Researcher: The site on this bacterial hydrolase mixes helix and loop, with greasy side chains lying among amides, charges and exposed backbone. A binder has to cover the nonpolar parts without leaving buried polar groups unpaired. Ours is a nanobody, and both chains are numbered sequentially, with no antibody scheme.

The target: MRITREHSLGLIVDIQERLLPHIHNHEVLERNTILLIRGLQILKVPLTVTEQYPKGLGGTVEPVKKWLETDEFIEKTAFSCCDEPRFAEKLNLMSKRFVMIAGIEAHVCVLQTALDLLANGYQPVVVTDCVGSRKEGDRDIALRRMIQEKVLLTTTESILFELARVSGTDAFKAISRLVK

The starting nanobody: QVQLVESGGGLVQAGGSLRLSCAVSGRTSSIFNAGWFRQAPGKEREFVATIRWRAGFTLYADSVKGRFTISRDTAKNMVFLQMNSLKIEDTALYYCAVNTKLTSVSIERPEAYNYWGQGTQVTVSS

Predicted structure:
């Protein structure tokens, strides 16, 4: 099935001050997540941002936060975003089919959220170059689990061009300039 | 605080058609999914179909794909199940159900739904 921008939303999970520095290859993850955020906003795909217990773990890191057009972040203490009532309500109101997921940790909050989305009739699409774990092995096993469960996997560039659909449009040109 | 009332059940010959309706009342703004389940005597309640209330995306049990169609009218708060090419094996008590919060279990499972109707009987004869 093809993923379309009118049926998609983006979900940025827990990319926070006291979490991100411990993530394997976090500088690359941060850069790719910024590209994803910018590309999705060019394509008018709405974004939702979550923060795990930000009182103790800090907020979304400034390099990411400055690119977000929204300043509304959903705080949670559950690992799955779907167990947070504010997220569940927002998800229902947005009425989207596909959920692009970036963030940390791949084997905890990202995995549990993807599985819950799938159980509830959504199609999670995990952007693999935008997810990470403290240990690379945990990320790798989480992605294999996601494949077994029929979560879709993609990369930043791949999903942005899939959503842009056709070359020659203003959206395509903006995405092409962004990813160069 | 959601109430569900099914109607449209009855006796029908194999190969025939029947349309079930479910009237939904109460706090309908909270609905995520609306679905149909069925239960034959001595069996557990089994999934038939579900529809995402606002978006209209559908999911069907393999046993009914191509024969049954779920739909809804959000203005009138109605859920429908159009049943075509009915088989004797479709004989069951049919329940309408909704959920008003996300769960960690599949929406194909009865446990995902927190409001249920009383059921309407469908009997398919040879």
């Amino acid at each position: 099935m093809r993923i379309t921008r009118e049926h998609s939303l983006g979900l940025i999970v827990d990319i926070q001050e006291r979490l991100l520095p411990h993530i394997h290859n976090h500088e690359v993850l941060e850069r790719n997540t910024i590209l994803l955020i910018r590309g999705l906003q060019i394509l008018k795909v709405p974004l939702t941002v979550t923060e795990q217990y930000p009182k103790g773990l800090g907020g979304t890191v400034e390099p990411v936060k400055k690119w977000l057009e929204t300043d509304e972040f959903i705080e949670k203490t559950a690992f799955s975003c779907c167990d947070e009532p504010r997220f569940a309500e927002k998800l229902n109101l947005m009425s989207k089919r596909f959920v692009m997921i970036a963030g940390i940790e791949a084997h905890v909050c990202v995995l549990q959220t993807a599985l819950d989305l799938l159980a509830n009739g959504y199609q999670p699409v995990v952007v693999t170059d935008c997810v990470g774990s403290r240990k690379e092995g945990d990320r790798d096993i989480a992605l294999r689990r996601m494949i077994q469960e029929k979560v879709l996997l993609t990369t930043t560039e791949s999903i942005l061009f899939e959503l842009a659909r056709v070359s020659g449009t203003d959206a395509f040109k903006a995405i092409s300039r962004l990813v160069k | 605080q959601v109430q569900l009332v099914e109607s449209g059940g009855g006796l029908v010959q194999a190969g025939g058609s029947l349309r079930l309706s479910c009237a939904v009342s109460g706090r309908t703004s909270s609905i995520f999914n609306a679905g149909w389940f069925r239960q034959a005597p001595g069996k557990e309640r089994e999934f038939v179909a579900t529809i995402r209330w606002r978006a209209g995306f559908t999911l069907y049990a393999d046993s009914v794909k191509g024969r049954f169609t779920i739909s809804r009218d959000t203005a009138k708060n109605m859920v429908f199940l159009q049943m075509n090419s009915l088989k004797i094996e479709d004989t069951a008590l049919y329940y309408c159900a909704v959920n008003t919060k996300l769960t960690s279990v599949s929406i194909e499972r009865p446990e995902a739904y927190n409001y249920w109707g009383q059921g309407t009987q469908v009997t398919v004869s040879s």

Modeller: Every structure and binding outcome here is a computational prediction, not a measurement. At the start, the binder's CDR1 meets target Ala88 and Asn92. CDR2 spreads from target Asn92 to Arg97 and across to Gly121 and Tyr122. CDR3 touches target Cys82, Ala88, Ala119 and Asn120.

Researcher: Take binder lysine 101 to arginine, in CDR3, where the lysine has no stable contact. Is this mutant predicted to retain less affinity than the starting design?

Modeller: No, about the same. Arg101 finds no steady partner either, though binder Arg52 gains a hydrogen bond to the backbone of target Asn120. Exchanging positive side chains away from the target probably matters little. The start remains the working design.

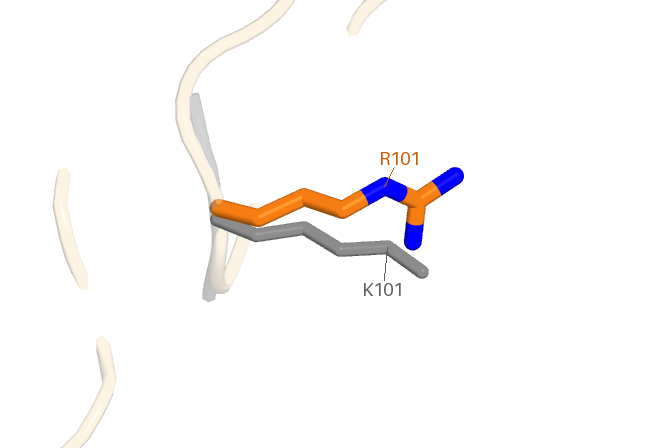
Binder lysine 101 to arginine, with no target residue near enough to draw; close-ups show old side chains gray, new ones orange and target residues blue. Dashes in these pictures mark polar contacts in a single prediction; the text goes by what most predictions agree on, which may be fewer bonds.

Researcher: What about alanine 55 to aspartate with threonine 103 to leucine? Ala55 rests on target Ser95, and Thr103 makes a backbone hydrogen bond to target Asn120. Is predicted binding diminished?

Modeller: Yes, severely, and both changes are dropped. The mutant has no reliable placement on the target, so there are no contacts to read. A charge in a close-fitting spot or extra bulk beside that hydrogen bond could be responsible.

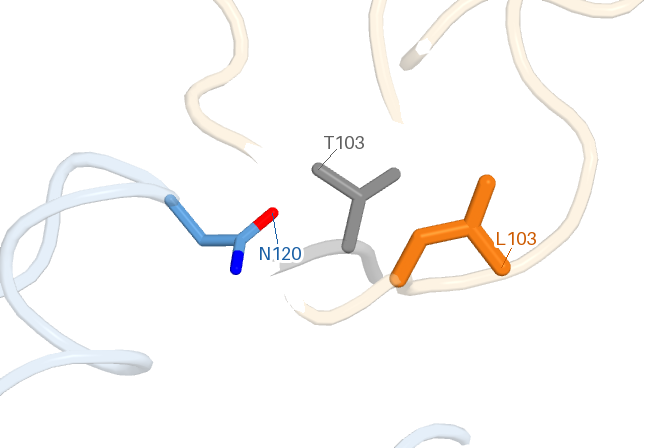
Binder threonine 103 to leucine, with target Asn120.

Researcher: Consider arginine 54 to tyrosine with leucine 102 to histidine. Arg54 lies against target Asn92 and Leu93, and Leu102 against target Cys82, Ala88 and Asn120. What is the expected outcome?

Modeller: Probably much weaker binding, again without a trustworthy pose, so neither stays. A polar histidine may suit leucine's largely nonpolar surroundings poorly, but this pair cannot assign the blame.

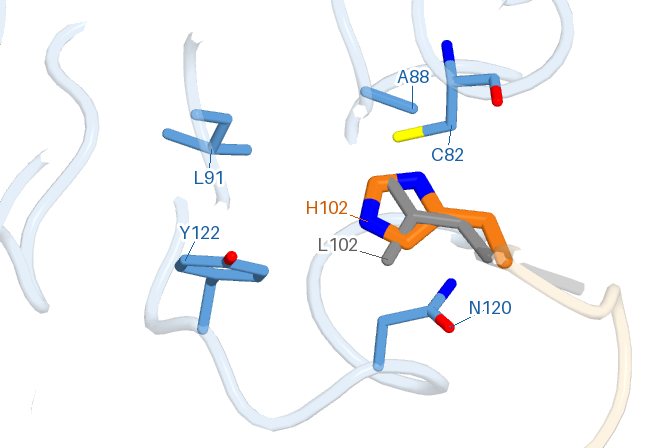
Binder leucine 102 to histidine, with target Cys82, Ala88, Leu91, Asn120 and Tyr122.

Researcher: I'm thinking about arginine 52 to lysine with valine 105 to tyrosine. Arg52 hydrogen-bonds to the backbone of target Gly121 and leans on Tyr122, while Val105 only grazes target Ala119. Worth it?

Modeller: Probably, yes. A gain in binding is predicted, and this becomes the working design. Lys52 bonds to the backbone of target Asn120 and touches Gly121 and Tyr122, while Tyr105 still only grazes Ala119. Binder Phe57 now reaches target Tyr122, and binder Ile107 reaches Gly121. The slimmer lysine may let its neighbours settle closer, although its effect is not separated from the tyrosine's.

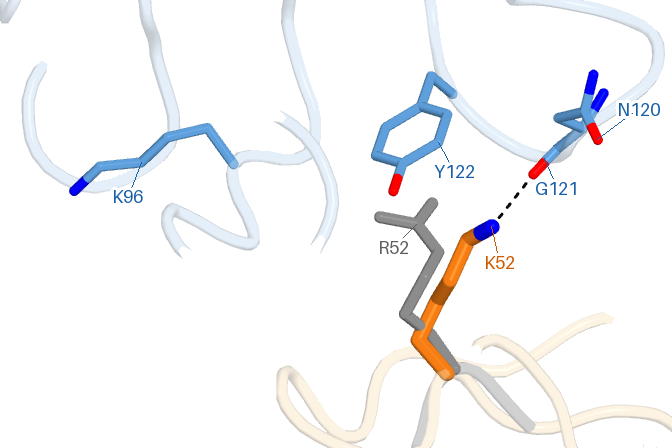
Binder arginine 52 to lysine, with target Lys96, Asn120, Gly121 and Tyr122.

Researcher: Suppose we take that lysine 52 to arginine, away from its fit against target Asn120, Gly121 and Tyr122, and add alanine 55 to serine, beside target Ser95. Is less affinity predicted than for the working design?

Modeller: Yes, far less, so we keep lysine and alanine. Arg52 still bonds to the Asn120 backbone and touches Tyr122, and Ser55 makes a backbone hydrogen bond to Ser95. But position 52 loses Gly121, and binder Phe57 loses Tyr122. Close packing may matter more here than an added hydrogen bond.

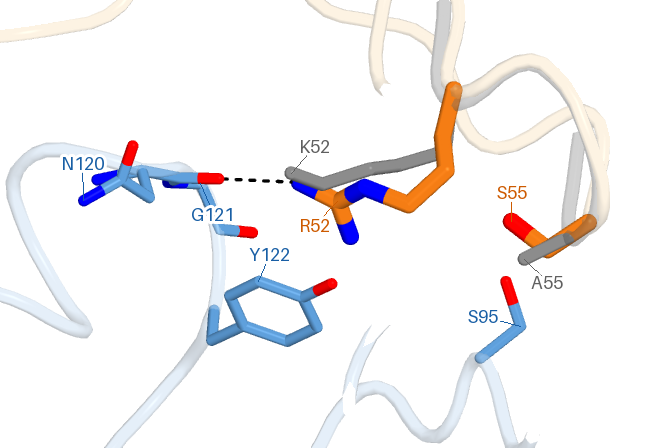
Binder lysine 52 to arginine and alanine 55 to serine, with target Ser95, Asn120, Gly121 and Tyr122.

Researcher: Now arginine 54 to phenylalanine alone, where the arginine covers target Asn92 and Leu93. Is modelled binding diminished?

Modeller: No, it is enhanced, and Phe54 joins the working design. The ring touches only Leu93, and binder Lys52 slips off target Gly121, so the gain does not come from more contacts. A hydrophobic ring is probably a better neighbour for leucine than a flexible, charged chain that is costly to take out of water.

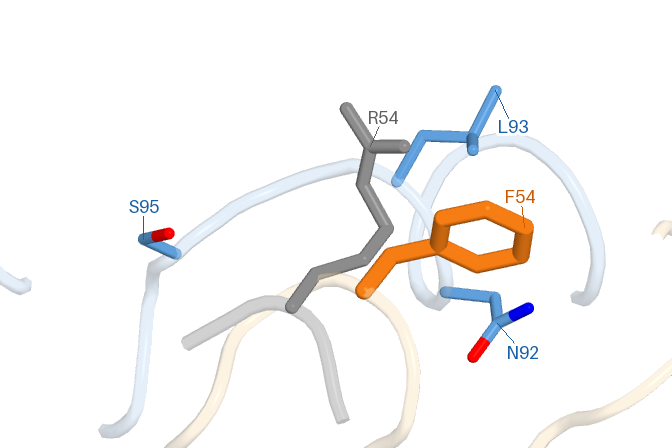
Binder arginine 54 to phenylalanine, with target Asn92, Leu93 and Ser95.

Researcher: What should we expect from asparagine 33 to alanine with tyrosine 105 to valine? Asn33, in CDR1, has no lasting target contact, and Tyr105 skims target Ala119.

Modeller: Probably improved binding, and both changes carry forward. Ala33 makes no steady contact and Val105 just skims Ala119, so the changed residues' own contacts don't explain it. Elsewhere, binder Phe57 and Leu59 close onto target Gly121, while binder Ala55 leaves Ser95. The effect may be indirect, through how the loops sit.

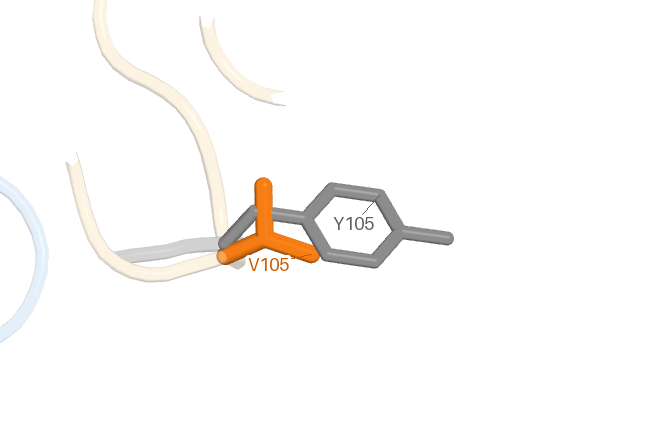
Binder tyrosine 105 to valine, with no target residue near enough to draw.

Researcher: Would phenylalanine 57 to isoleucine with asparagine 114 to aspartate be worthwhile? Phe57 spans target Arg97, Gly121 and Tyr122, whereas Asn114 has no stable contact.

Modeller: Probably not. Binding is predicted to fall sharply, and we keep neither. Ile57 holds only Arg97, binder Leu59 loses Gly121, and Asp114 stays off the target. A short, branched chain probably cannot bridge the patch as a flat ring does, though the new charge may also contribute.

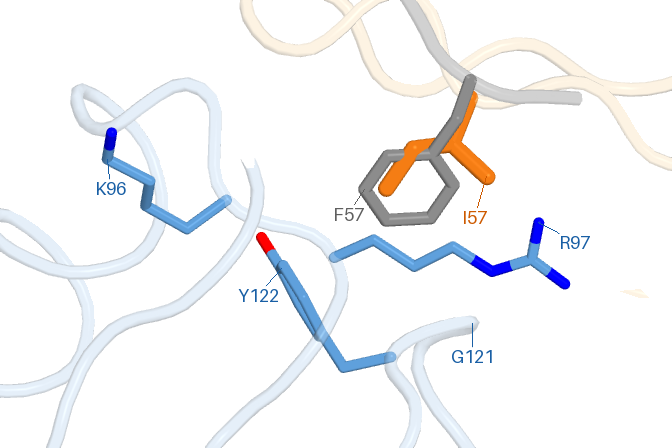
Binder phenylalanine 57 to isoleucine, with target Lys96, Arg97, Gly121 and Tyr122.

Researcher: Take phenylalanine 54 to tyrosine with serine 104 to asparagine. Phe54 sits on target Leu93, and Ser104 brushes target Asp116 and Ala119. Does the mutant retain less predicted affinity?

Modeller: No, roughly the same, and the working design stands. Tyr54 touches both Asn92 and Leu93, Asn104 has no steady contact, and binder Ala55 returns to target Ser95. Either ring seems acceptable at 54, which points to histidine 102 as the likelier problem in the earlier Tyr54 mutant.

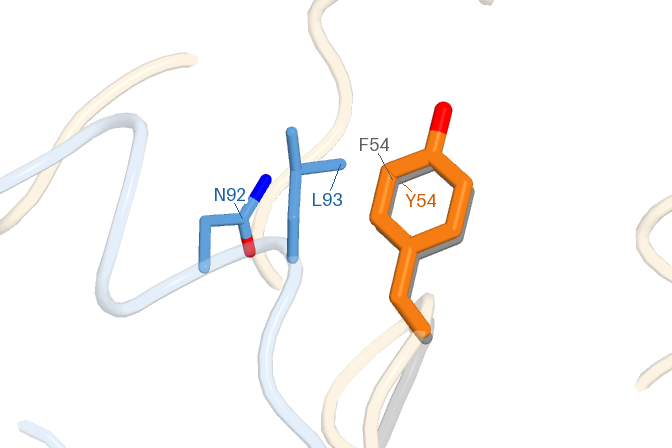
Binder phenylalanine 54 to tyrosine, with target Asn92 and Leu93.

Researcher: And with phenylalanine 54 to threonine, at that same contact with target Leu93, is binding expected to diminish?

Modeller: Yes, it is predicted to weaken, so phenylalanine stays. Thr54 still touches Leu93 and adds a hydrogen bond to the backbone of target Asn92, and binder Ala55 regains Ser95. Those apparently do not make up for the ring's broad nonpolar face.

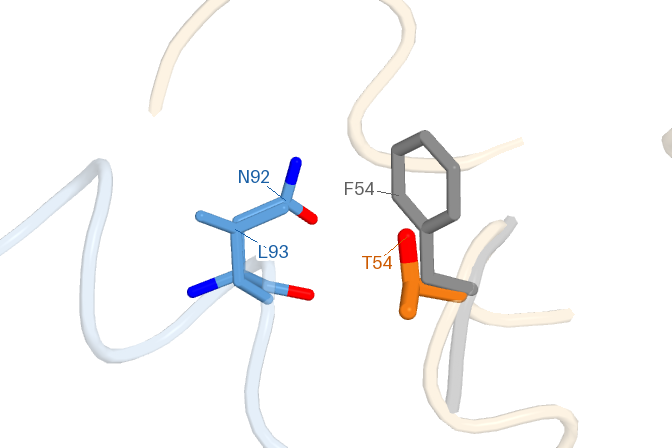
Binder phenylalanine 54 to threonine, with target Asn92 and Leu93.

Researcher: What is the outlook for leucine 102 to proline with serine 104 to threonine? Leu102 fits against target Cys82, Ala88 and Asn120, and Ser104 lies at the fringe of target Asp116 and Ala119.

Modeller: Probably greatly diminished binding, so both are set aside. Pro102 keeps only Ala88, and Thr104 remains marginal, although binder Thr103 now presses against Asn120. Proline lacks leucine's reach and constrains the backbone, which makes it the likelier cause.

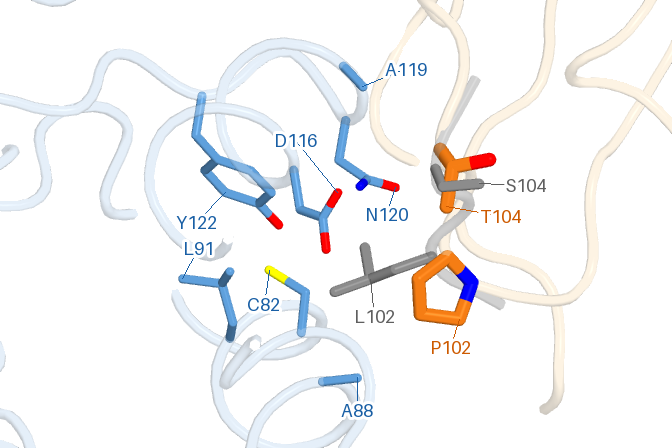
Binder leucine 102 to proline and serine 104 to threonine, with target Cys82, Ala88, Leu91, Asp116, Ala119, Asn120 and Tyr122.

Researcher: How about phenylalanine 57 to arginine, where the ring covers target Arg97, Gly121 and Tyr122? Is it worth making?

Modeller: Probably not; a steep drop in binding is predicted, and Phe57 stays. Arg57 hydrogen-bonds to the Gly121 backbone and still lies against Arg97, but that brings like charges together, and the Tyr122 contact is gone. Binder Leu59 loses Gly121, while binder Ala55 regains Ser95. Repulsion and lost ring packing plausibly outweigh the new bond.

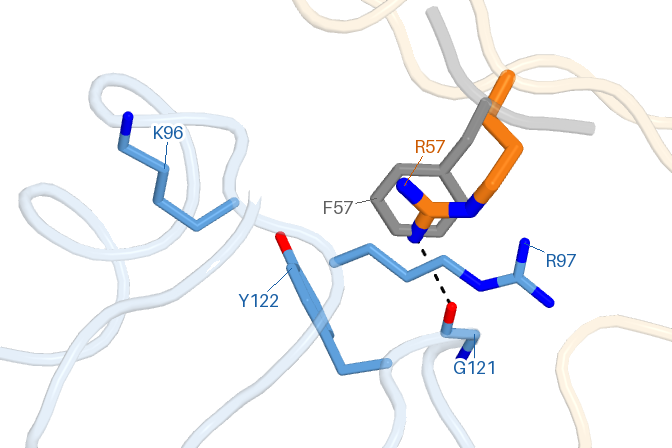
Binder phenylalanine 57 to arginine, with target Lys96, Arg97, Gly121 and Tyr122.

Researcher: On the same patch, take phenylalanine 57 to tryptophan, along with serine 106 to lysine. Ser106 hardly reaches target Ala119. Is less affinity predicted?

Modeller: No, it holds about level, leaving the working design unchanged. Trp57 keeps target Arg97 and Tyr122 and extends to Ser95 and Lys96, and binder Ala55 makes a backbone hydrogen bond to Ser95. However, binder positions 57 and 59 both lose Gly121, and Lys106 stays peripheral. The larger ring seems to trade one contact for another.

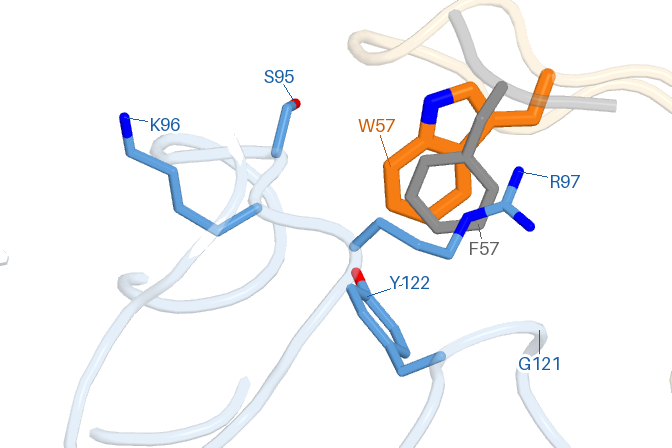
Binder phenylalanine 57 to tryptophan, with target Ser95, Lys96, Arg97, Gly121 and Tyr122.

Researcher: Then phenylalanine 57 to valine with valine 105 to leucine, the ring again being on target Arg97, Gly121 and Tyr122, and Val105 at the edge of target Ala119. Is computed binding diminished?

Modeller: Yes, drastically, and neither is kept. No dependable pose emerges. Since position 105 has accommodated both valine and tyrosine, I suspect that valine is too small to stand in for the ring at 57.

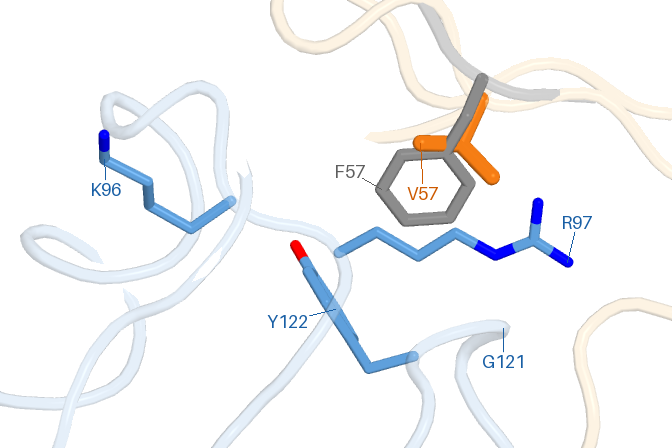
Binder phenylalanine 57 to valine, overlaid on the working design's pose, with target Lys96, Arg97, Gly121 and Tyr122.

Researcher: What is expected of lysine 52 to leucine with serine 104 to isoleucine? Lys52 bonds to the backbone of target Asn120 and touches Tyr122, and Ser104 brushes target Asp116 and Ala119.

Modeller: Probably weaker binding, so we leave both out. Leu52 keeps Tyr122, but its side chain cannot donate a hydrogen bond. Ile104 only grazes target Asp83, Asp116 and Ala119. Binder Phe57 loses Gly121 and Tyr122, and binder Leu59 loses Gly121, although Ala55 regains Ser95. Lysine may help hold CDR2 against this target loop.

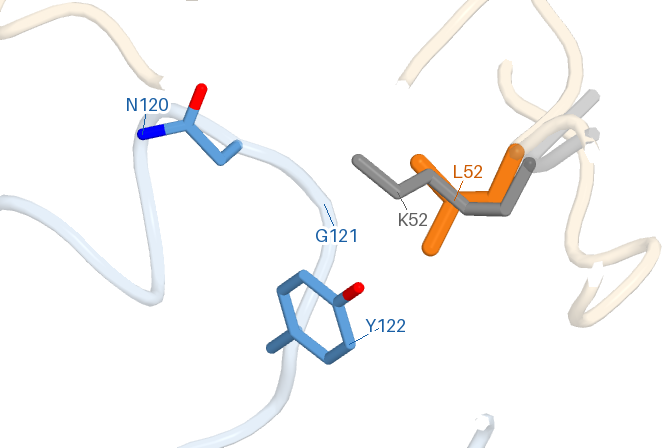
Binder lysine 52 to leucine, with target Asn120, Gly121 and Tyr122.

Researcher: Is phenylalanine 57 to methionine with leucine 59 to valine worth it? Both residues touch target Gly121, and Phe57 also covers Arg97 and Tyr122.

Modeller: Probably not, as binding is predicted to fall a long way. Met57 keeps Arg97 and Tyr122 but misses Gly121, and the shorter Val59 has no steady contact. Glycine exposes a flat stretch of backbone, and uncovering it may be costly, though the two changes share the suspicion. Neither is adopted.

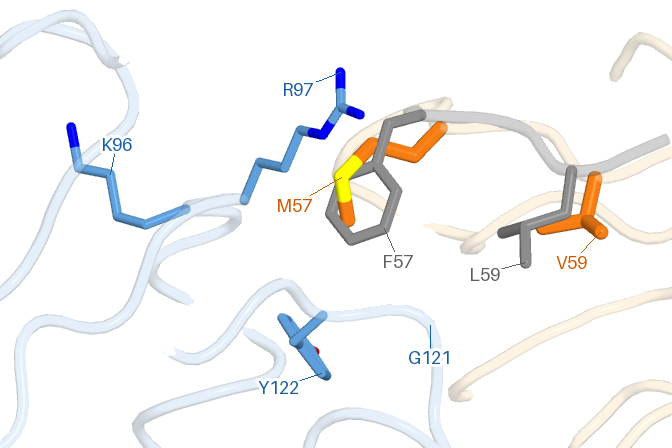
Binder phenylalanine 57 to methionine and leucine 59 to valine, with target Lys96, Arg97, Gly121 and Tyr122.

Researcher: Which design comes out best overall?

Modeller: The working design, carrying asparagine 33 to alanine, arginine 52 to lysine and arginine 54 to phenylalanine, with valine restored at 105. It is predicted to bind far better than the start, and its interface is modelled with confidence.

Its sequence: QVQLVESGGGLVQAGGSLRLSCAVSGRTSSIFAAGWFRQAPGKEREFVATIKWFAGFTLYADSVKGRFTISRDTAKNMVFLQMNSLKIEDTALYYCAVNTKLTSVSIERPEAYNYWGQGTQVTVSS

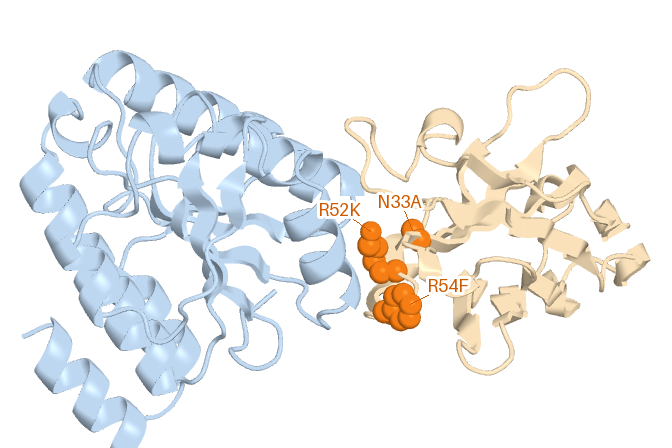
The whole final complex, with the target pale blue, the binder pale orange and side chains that differ from the start as orange spheres.

Researcher: So what does this target want from a binder?

Modeller: The predictions favor aromatic rings at two CDR2 positions: 54, against target Leu93, and 57, across target Arg97, Gly121 and Tyr122. Phenylalanine serves at both, with tyrosine apparently tolerated at 54 and tryptophan at 57. They also favor lysine at 52, bonded to the target's Asn120 backbone, leucine at 59 over Gly121, and leucine at 102 against Cys82, Ala88 and Asn120, though that evidence comes from paired changes.

Around these, binder Phe32 rests on target Ala88 and Asn92, and backbone hydrogen bonds link binder Ile31 to target Asn92, Thr103 to target Asn120, and Ile107 to target Ala119. The predictions argue against positive charge beside target Arg97, against nonaromatic replacements at 54 and 57, against histidine or proline at 102, and against giving up broad nonpolar packing to gain a hydrogen bond.